Interviewer: The surface in question is a patch of strands and an adjoining loop on lactoylglutathione lyase from Lactococcus, and the binder covering it is a nanobody.

The target sequence is: MITLNVNSLVNAEIFWKTLGLEDEIALNEAPESVPQNLAVEVKHLKEIYDKVVDLGLALSPITATADHRQLFSFVGPEGNLFILIEQEQK

The starting nanobody is: DVQLVESGGGSVQAGGSLRLSCAASGKTSSLYIMGWFRQAPGKEREGVAAGWTDIPVTYYADSVKGRFTVSLDNAENTVYLQMNSLKPEDTALYYCAATSKANRNNGNVDDYDYWGQGTQVTVSS

Computed backbone of the complex, before any changes:
């Protein structure tokens, strides 16, 4: 589980729960944290993509890596860059 | 199982340039981020720049944007930091750092698994 530093713990908990990713990201309250770029492997990438669209956040189109895993990026409510990558089925 | 070796530090006058190199050896195919941190006396270690190996993402601290350029040579497992227009405030011990975590946050010093010994950069006015 990867740690994200956030200015508002309450708002961040709501946000990641809305995306269904509360179990993928550990939150640490650290006001005035520096900007972060975060990558997380996720299941159901398209579902999460649609939720981000519904929230009205700035996001990229879905693209693919060289190994054909789908991904997209978006800017979260505190200005951090998130890259979500489809978890490889093993 | 990854070792990082920095080189290229030194002393320059303000406005000068330096290029840092960091070569990785060992299980380098597991690395997802290679980047640079720095620590000035009496200050906490801070992120400077980073490049991602699998996705074309670069990160720069606001204080170095437009002056510093990070680049990766995946064939040589080497990260570079081109530092232009150097200021006395850039004086610090510069560390190469890397993570083998696929789920990663380049802004969190605790997520970096591997560290070099550091190379000193001194900028005189």
């Amino acid at each position: 589980m990867i740690t994200l530093n956030v200015n508002s713990l309450v708002n961040a908990e709501i946000f990641w729960k809305t995306l269904g990713l509360e179990d993928e990201i550990a939150l640490n309250e650290a006001p005035e944290s520096v900007p972060q770029n975060l990558a997380v492997e996720v299941k159901h990438l398209k579902e999460i993509y649609d939720k981000v669209v519904d929230l009205g956040l700035a996001l990229s189109p879905i693209t693919a890596t060289a190994d054909h895993r789908q991904l997209f990026s978006f800017v979260g409510p505190e200005g951090n860059l998130f890259i979500l990558i489809e978890q490889e089925q093993k | 199982d990854v070792q990082l070796v920095e080189s290229g530090g030194g002393s320059v006058q303000a406005g000068g340039s330096l290029r840092l190199s960091c070569a990785a050896s060992g299980k380098t195919s597991s690395l997802y981020i290679m980047g640079w941190f720095r620590q000035a006396p009496g200050k906490e270690r801070e992120g400077v720049a980073a490049g991602w190996t699998d996705i074309p993402v670069t990160y720069y601290a606001d204080s170095v944007k437009g002056r510093f350029t990070v680049s990766l040579d995946n064939a040589e497992n080497t990260v570079y930091l081109q530092m232009n227009s150097l200021k006395p405030e850039d004086t610090a011990l510069y560390y190469c750092a890397a993570t083998s975590k696929a789920n990663r946050n380049n802004g969190n010093v605790d997520d970096y698994d591997y560290w070099g010994q550091g190379t000193q950069v001194t900028v005189s006015s």

How do they meet?

Designer: Every structure and binding effect here is a prediction from computer-built interfaces, not a measurement. Numbering runs sequentially along each chain, without an antibody scheme. The binder's CDR3 loop lies along target residues Gln36 to Glu41 and reaches Ile2 and Thr3. In CDR2, Trp52 rests against target Asn37, Leu38, Ala39 and Ile83. Each variant is compared with the parent sequence, the best design so far.

Interviewer: Take the binder's Asn103 to Lys. What does that swap do?

Designer: Asn103 lies against target Val40 and hydrogen-bonds to the backbone of Glu41. With lysine, predicted binding is much weaker, and no reliable pose emerges. A positive charge near glutamate looks attractive, but a long side chain may fit poorly so close to the target's backbone.

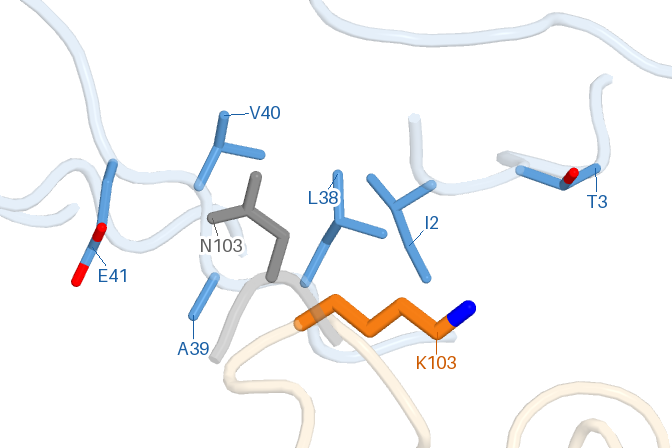
Asn103 to Lys, overlaid on the parent's pose near Val40 and Glu41, with the old side chain gray, the new one orange and target residues blue. Only one of the repeated predictions is pictured each time, with dashes for its possible hydrogen bonds; some don't hold up in repeat predictions, and the text doesn't count them.

Interviewer: And Asn106 to Ser?

Designer: Asn106 sits against target Asn37, hydrogen-bonding to it both backbone to backbone and through a side chain. The variant comes out behind in the prediction, with its placement uncertain. Serine may be too short to maintain that pairing.

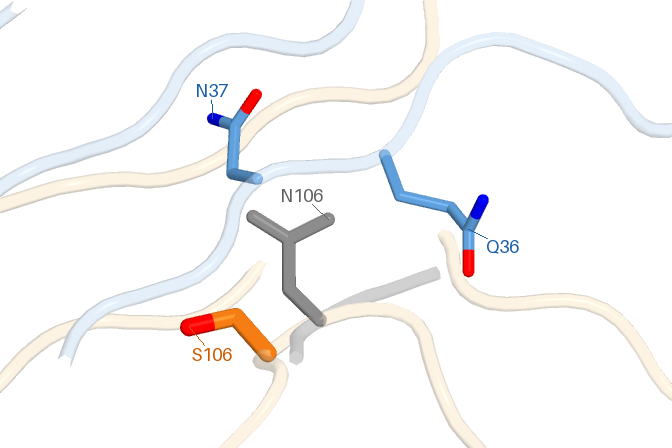
Asn106 to Ser beside target Gln36 and Asn37.

Interviewer: What about Ile55 to Leu, in CDR2?

Designer: Ile55 touches target Leu71 and Ile85. The swap is expected to enhance affinity, so it enters the parent sequence. Leucine contacts Ile83 instead. It is similarly greasy but branches farther from the backbone, which may suit this hydrophobic patch better.

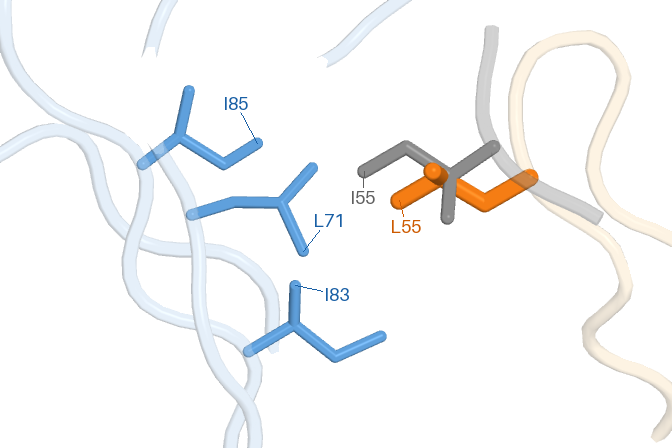
Ile55 to Leu with target Leu71, Ile83 and Ile85.

Interviewer: Suppose Trp52 to Ile, Leu55 to Met and Gly107 to His come together.

Designer: Trp52 spans target Asn37 through Ala39 plus Ile83, Leu55 also meets Ile83, and Gly107 grazes Val34 and Gln36. This variant scores far below the parent sequence and has no convincing pose. Losing the broad tryptophan ring is a plausible cause, but the swaps can't be separated.

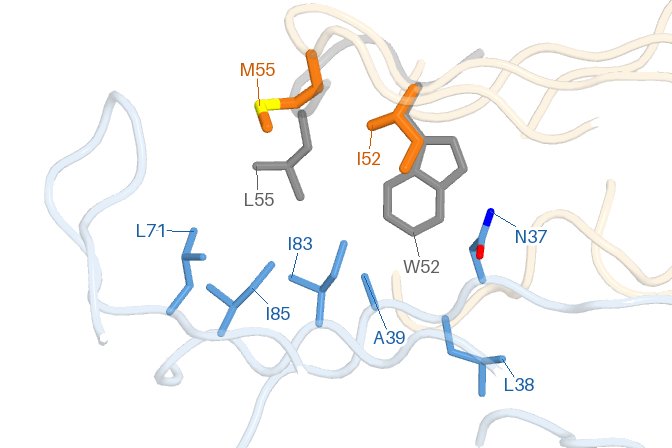
Trp52 to Ile and Leu55 to Met, overlaid on the parent's pose near target Asn37, Leu38, Ala39 and Ile83.

Interviewer: How does Arg104 to Phe fare?

Designer: Arg104 lies against target Ala39, and their backbones hydrogen-bond. The swap is expected to reduce affinity sharply, and the binder's position becomes uncertain. Phenylalanine has the same backbone groups, so the contacts don't explain the loss.

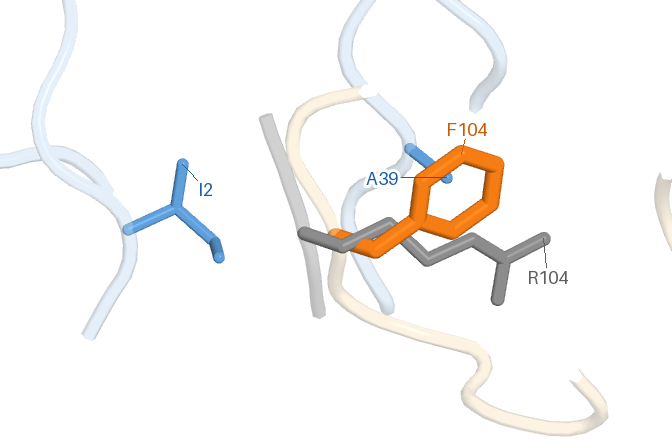
Arg104 to Phe near target Ile2 and Ala39.

Interviewer: And Arg104 to Phe combined with Val57 to Gln and Asn103 to Arg?

Designer: Arg104 pairs with target Ala39, Val57 touches Asn37, and Asn103 bonds to the Glu41 backbone. The combination comes out far behind in the prediction, without a dependable pose. The phenylalanine swap alone already does that, so little can be said about the others.

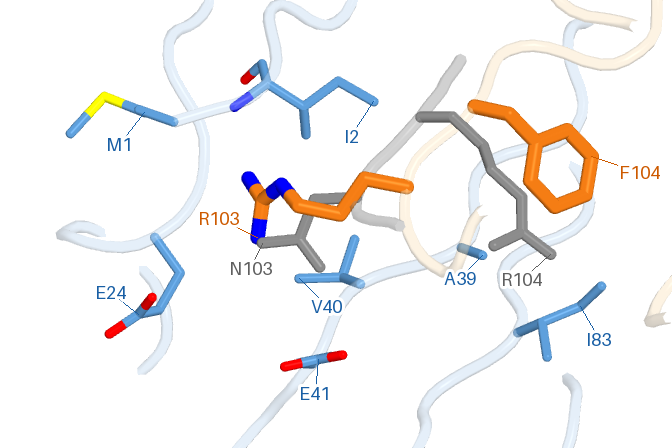
Asn103 to Arg and Arg104 to Phe near target Ala39, Val40 and Glu41.

Interviewer: What happens with Val57 to Tyr alone?

Designer: Here the valine resting on target Asn37 gives way to a large ring. Predicted binding is far weaker, and the complex has no settled arrangement. The space beside Asn37 is probably too tight for tyrosine.

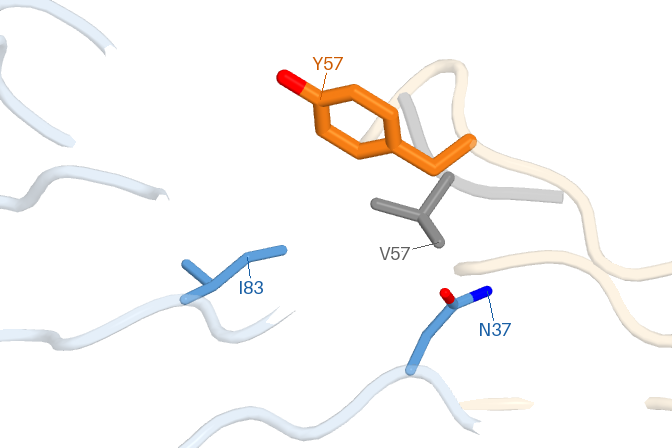
Val57 to Tyr, overlaid on the parent's pose near target Asn37 and Ile83.

Interviewer: Back in CDR3, what about Asn106 to Glu?

Designer: That replaces the asparagine bonded to target Asn37, and the variant scores well below the parent sequence. No trustworthy pose results. Glutamate is one carbon longer, so its polar end may overshoot its partner.

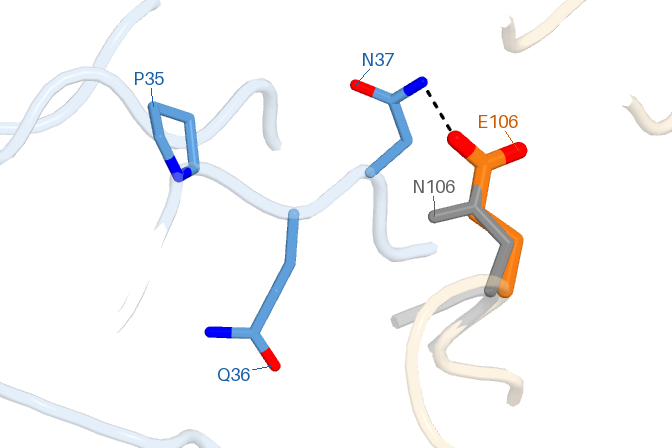
Asn106 to Glu beside target Pro35, Gln36 and Asn37.

Interviewer: And Asn106 to Thr?

Designer: The same pairing with target Asn37 is at stake. Threonine is expected to reduce affinity greatly, again leaving the pose in doubt. Its hydroxyl has serine's short reach, and its branch next to the backbone may also strain the loop.

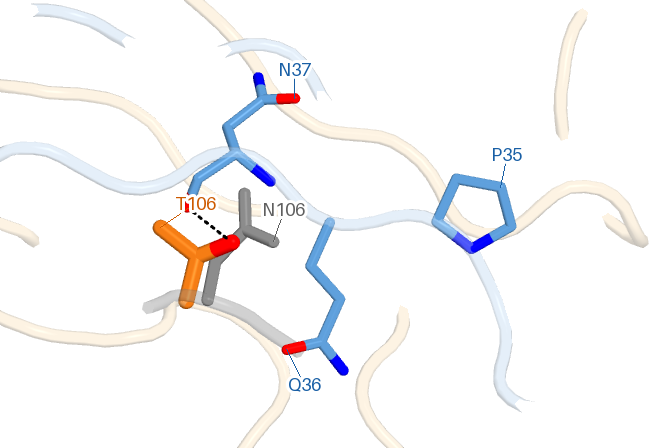
Asn106 to Thr beside target Pro35, Gln36 and Asn37.

Interviewer: And Asn106 to Asp?

Designer: Once more the asparagine facing target Asn37 is replaced. This variant comes out ahead in the prediction and becomes the parent sequence. Aspartate retains the earlier contacts and adds a hydrogen bond to the Asn37 backbone. It has asparagine's length and shape, with a carboxylate that accepts hydrogen bonds well. Since glutamate carries the same charge, geometry seems decisive.

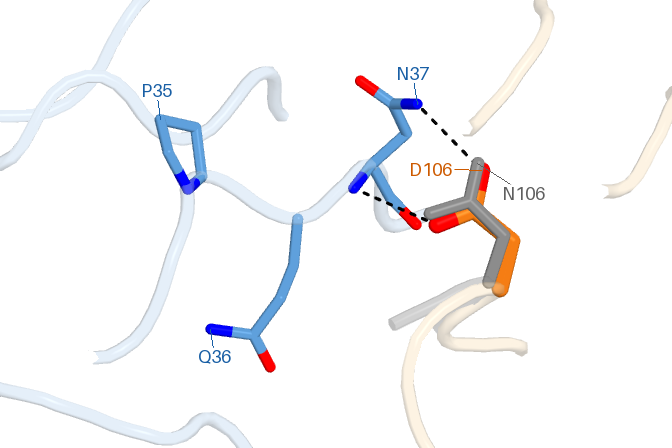
Asn106 to Asp beside target Pro35, Gln36 and Asn37.

Interviewer: Consider Tyr32 to Ile, Leu55 to Val and Arg104 to Tyr.

Designer: Tyr32, in CDR1, has no lasting contact with the target, while Leu55 meets Ile83 and Arg104 pairs with Ala39. Predicted binding drops steeply, with no reliable pose. Valine might fall short of Ile83, but no single swap can be blamed.

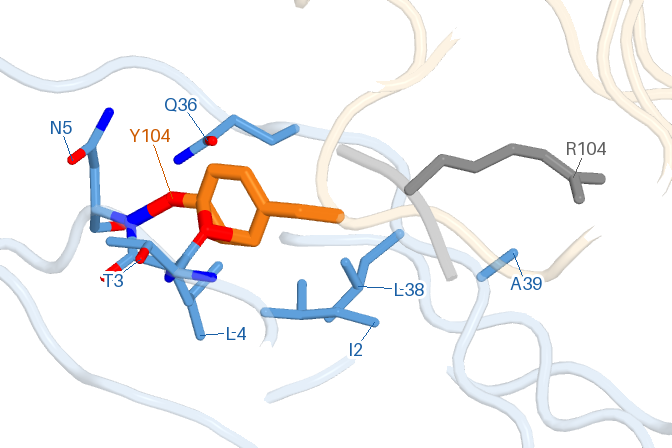
Arg104 to Tyr near target Ile2, Leu38 and Ala39.

Interviewer: What about Tyr32 to Met, Tyr59 to Met and Ala102 to Ile?

Designer: Tyr32 makes no steady contact, Tyr59 only brushes target Val34, Pro35 and Asn37, and Ala102 touches Glu41. Predicted binding is much stronger, and all three swaps are carried forward. Met59 settles against Pro35, Ile102 keeps the Glu41 contact, and Met32 still has no steady partner. The binder's Asn105 stops leaning on Gln36 but remains hydrogen-bonded to it. Flexible methionine may fit the proline ring better, and isoleucine offers more surface than alanine, but the credit belongs to the set.

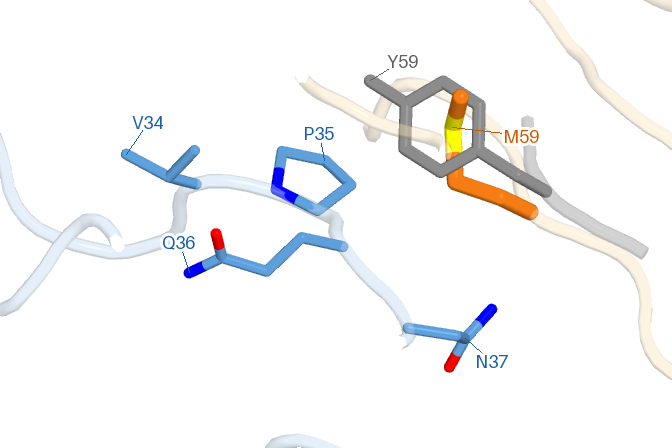
Tyr59 to Met beside target Val34, Pro35, Gln36 and Asn37.

Interviewer: On that parent sequence, what does Asn103 to Ser do?

Designer: Asn103 now rests on target Glu41 as well as bonding to its backbone. The variant scores about level with the parent sequence, which stays as it is. Serine gives up the packing but keeps the hydrogen bond, suggesting that a small polar side chain is enough.

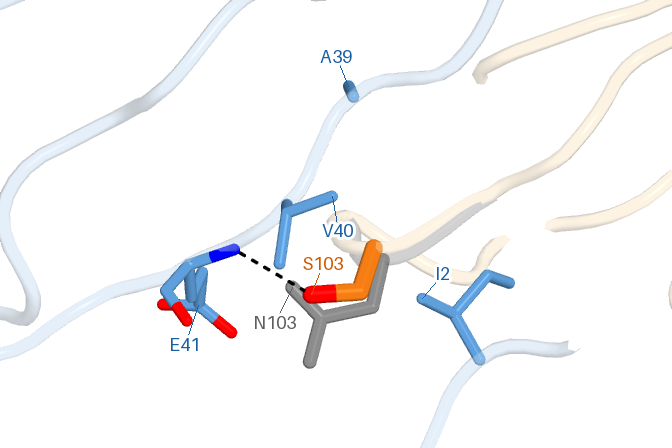
Asn103 to Ser near target Ala39, Val40 and Glu41.

Interviewer: And Thr58 to Val with Asn105 to Arg and Gly107 to Leu?

Designer: The Thr58 backbone bonds to target Asn37. Asn105 nestles against Ile2 and Leu38 while hydrogen-bonding to Gln36 and the Thr3 backbone, and Gly107 skims Pro35 and Gln36. Together the swaps are expected to reduce affinity severely, and no clear pose emerges. Arginine and leucine could crowd this corner, though neither is tested alone.

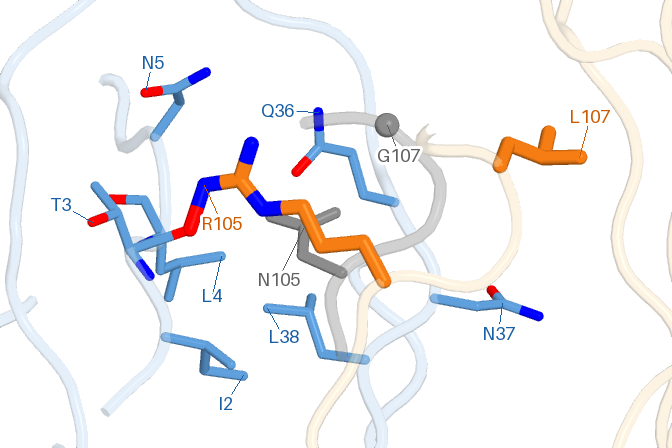
Asn105 to Arg and Gly107 to Leu near target Ile2, Thr3, Gln36 and Leu38.

Interviewer: How about Asn108 to Val?

Designer: Asn108 makes only glancing contact with target Thr3. The variant falls far behind in the prediction, and its pose is uncertain. So faint a contact doesn't account for that. Asparagine may help CDR3 hold a turn that valine disfavors.

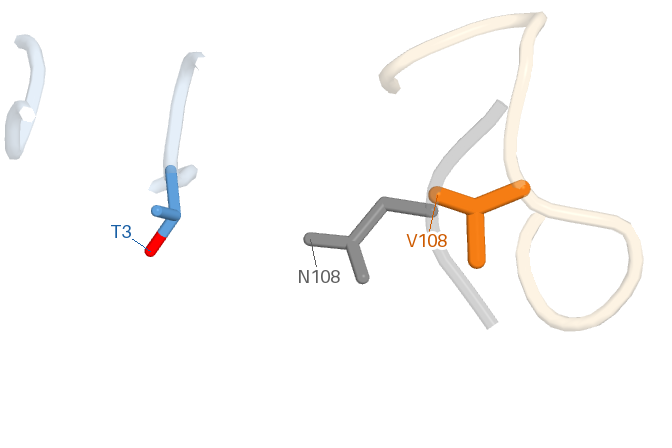
Asn108 to Val near target Thr3.

Interviewer: What of Met34 to Arg, Asn103 to Ser and Arg104 to Phe together?

Designer: The binder's Met34 has no consistent target contact, Asn103 engages Glu41, and Arg104 pairs with Ala39. Predicted binding is essentially unchanged, and the swaps are not kept. Arg34 finds no steady partner, Ser103 holds the Glu41 backbone bond, and Phe104 preserves the Ala39 contacts, although Asn105 loses touch with target Ile2. So phenylalanine can be accommodated at 104. Whether the newer parent sequence or the accompanying swaps allow it is unclear.

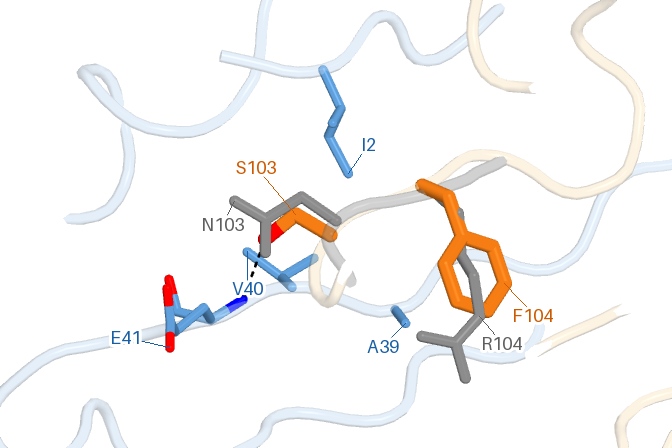
Arg104 to Phe and Asn103 to Ser near target Ile2, Ala39, Val40 and Glu41.

Interviewer: What does Asn105 to Gln do?

Designer: Asn105 sits between target Ile2 and Leu38, bonding to Gln36 and the Thr3 backbone. The variant scores far below the parent sequence. Glutamine keeps the Thr3 bond and the Leu38 contact but loses Ile2 and Gln36, and the binder's Met59 comes away from Pro35. The extra carbon probably misplaces the amide and shifts the binder.

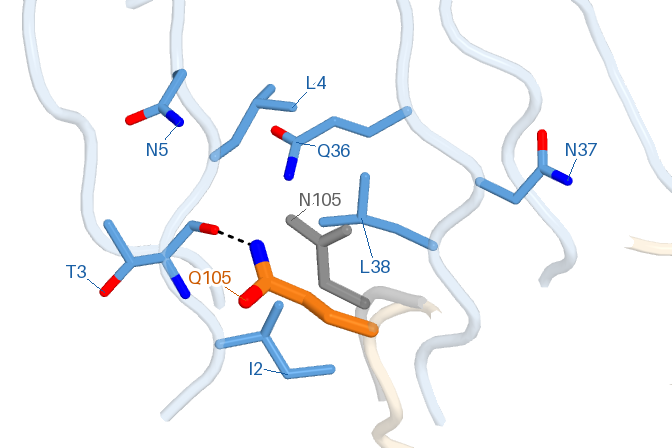
Asn105 to Gln near target Ile2, Thr3, Gln36 and Leu38.

Interviewer: And Ile102 to Met?

Designer: Ile102 leans on target Glu41. The prediction puts this variant roughly even with the parent sequence, so isoleucine stays. Methionine makes the same contact, which suggests that the exact shape of this nonpolar side chain matters little.

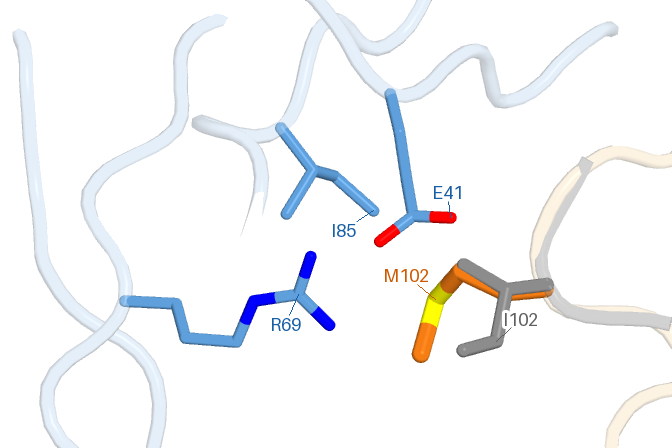
Ile102 to Met near target Glu41, Arg69 and Ile85.

Interviewer: What about Asn105 to Ile?

Designer: This replaces the amide that bonds to target Thr3 and Gln36, beside Ile2 and Leu38. Predicted binding is much weaker, with no credible pose. Despite those hydrophobic neighbors, the site appears to need hydrogen bonds that an isoleucine side chain cannot make.

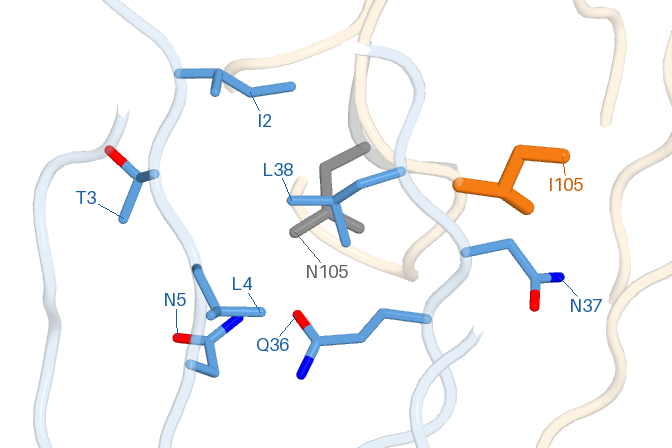
Asn105 to Ile, overlaid on the parent's pose near target Ile2, Thr3, Gln36 and Leu38.

Interviewer: Which design is best overall?

Designer: The one carrying Tyr32 to Met, Ile55 to Leu, Tyr59 to Met, Ala102 to Ile and Asn106 to Asp. Its predicted binding is far stronger than that of the starting nanobody, and its interface is modelled with confidence.

Its sequence is: DVQLVESGGGSVQAGGSLRLSCAASGKTSSLMIMGWFRQAPGKEREGVAAGWTDLPVTMYADSVKGRFTVSLDNAENTVYLQMNSLKPEDTALYYCAATSKINRNDGNVDDYDYWGQGTQVTVSS

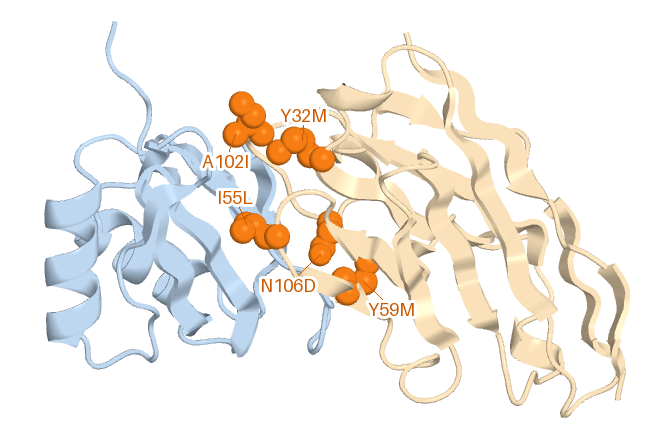
The whole final complex, with the target pale blue, the binder pale orange and side chains that differ from the start as orange spheres.

Interviewer: So what does this target want from a binder?

Designer: The predictions favor a CDR3 that hydrogen-bonds along the target's exposed backbone with closely sized side chains. That means aspartate at binder position 106 facing Asn37, asparagine at 105 bridging Thr3 and Gln36, and asparagine or serine at 103 for Glu41. Position 104 pairs with Ala39 through its backbone, and arginine is the safer choice because phenylalanine is tolerated in only one setting.

Around that polar core, they favor nonpolar packing: Trp52 across target Asn37 to Ala39 and Ile83, Leu55 on Ile83, and compact Val57 against Asn37 and Leu81, with the Thr58 backbone bonding to Asn37. Isoleucine or methionine serves at 102. Met59 on Pro35 belongs to the favored set, as does Met32, though neither is assessed alone.

The swaps to avoid, going by the predictions, are lysine at 103, tyrosine at 57, valine at 108, a longer or purely hydrophobic side chain at 105, and anything at 106 that departs from the length and shape shared by asparagine and aspartate.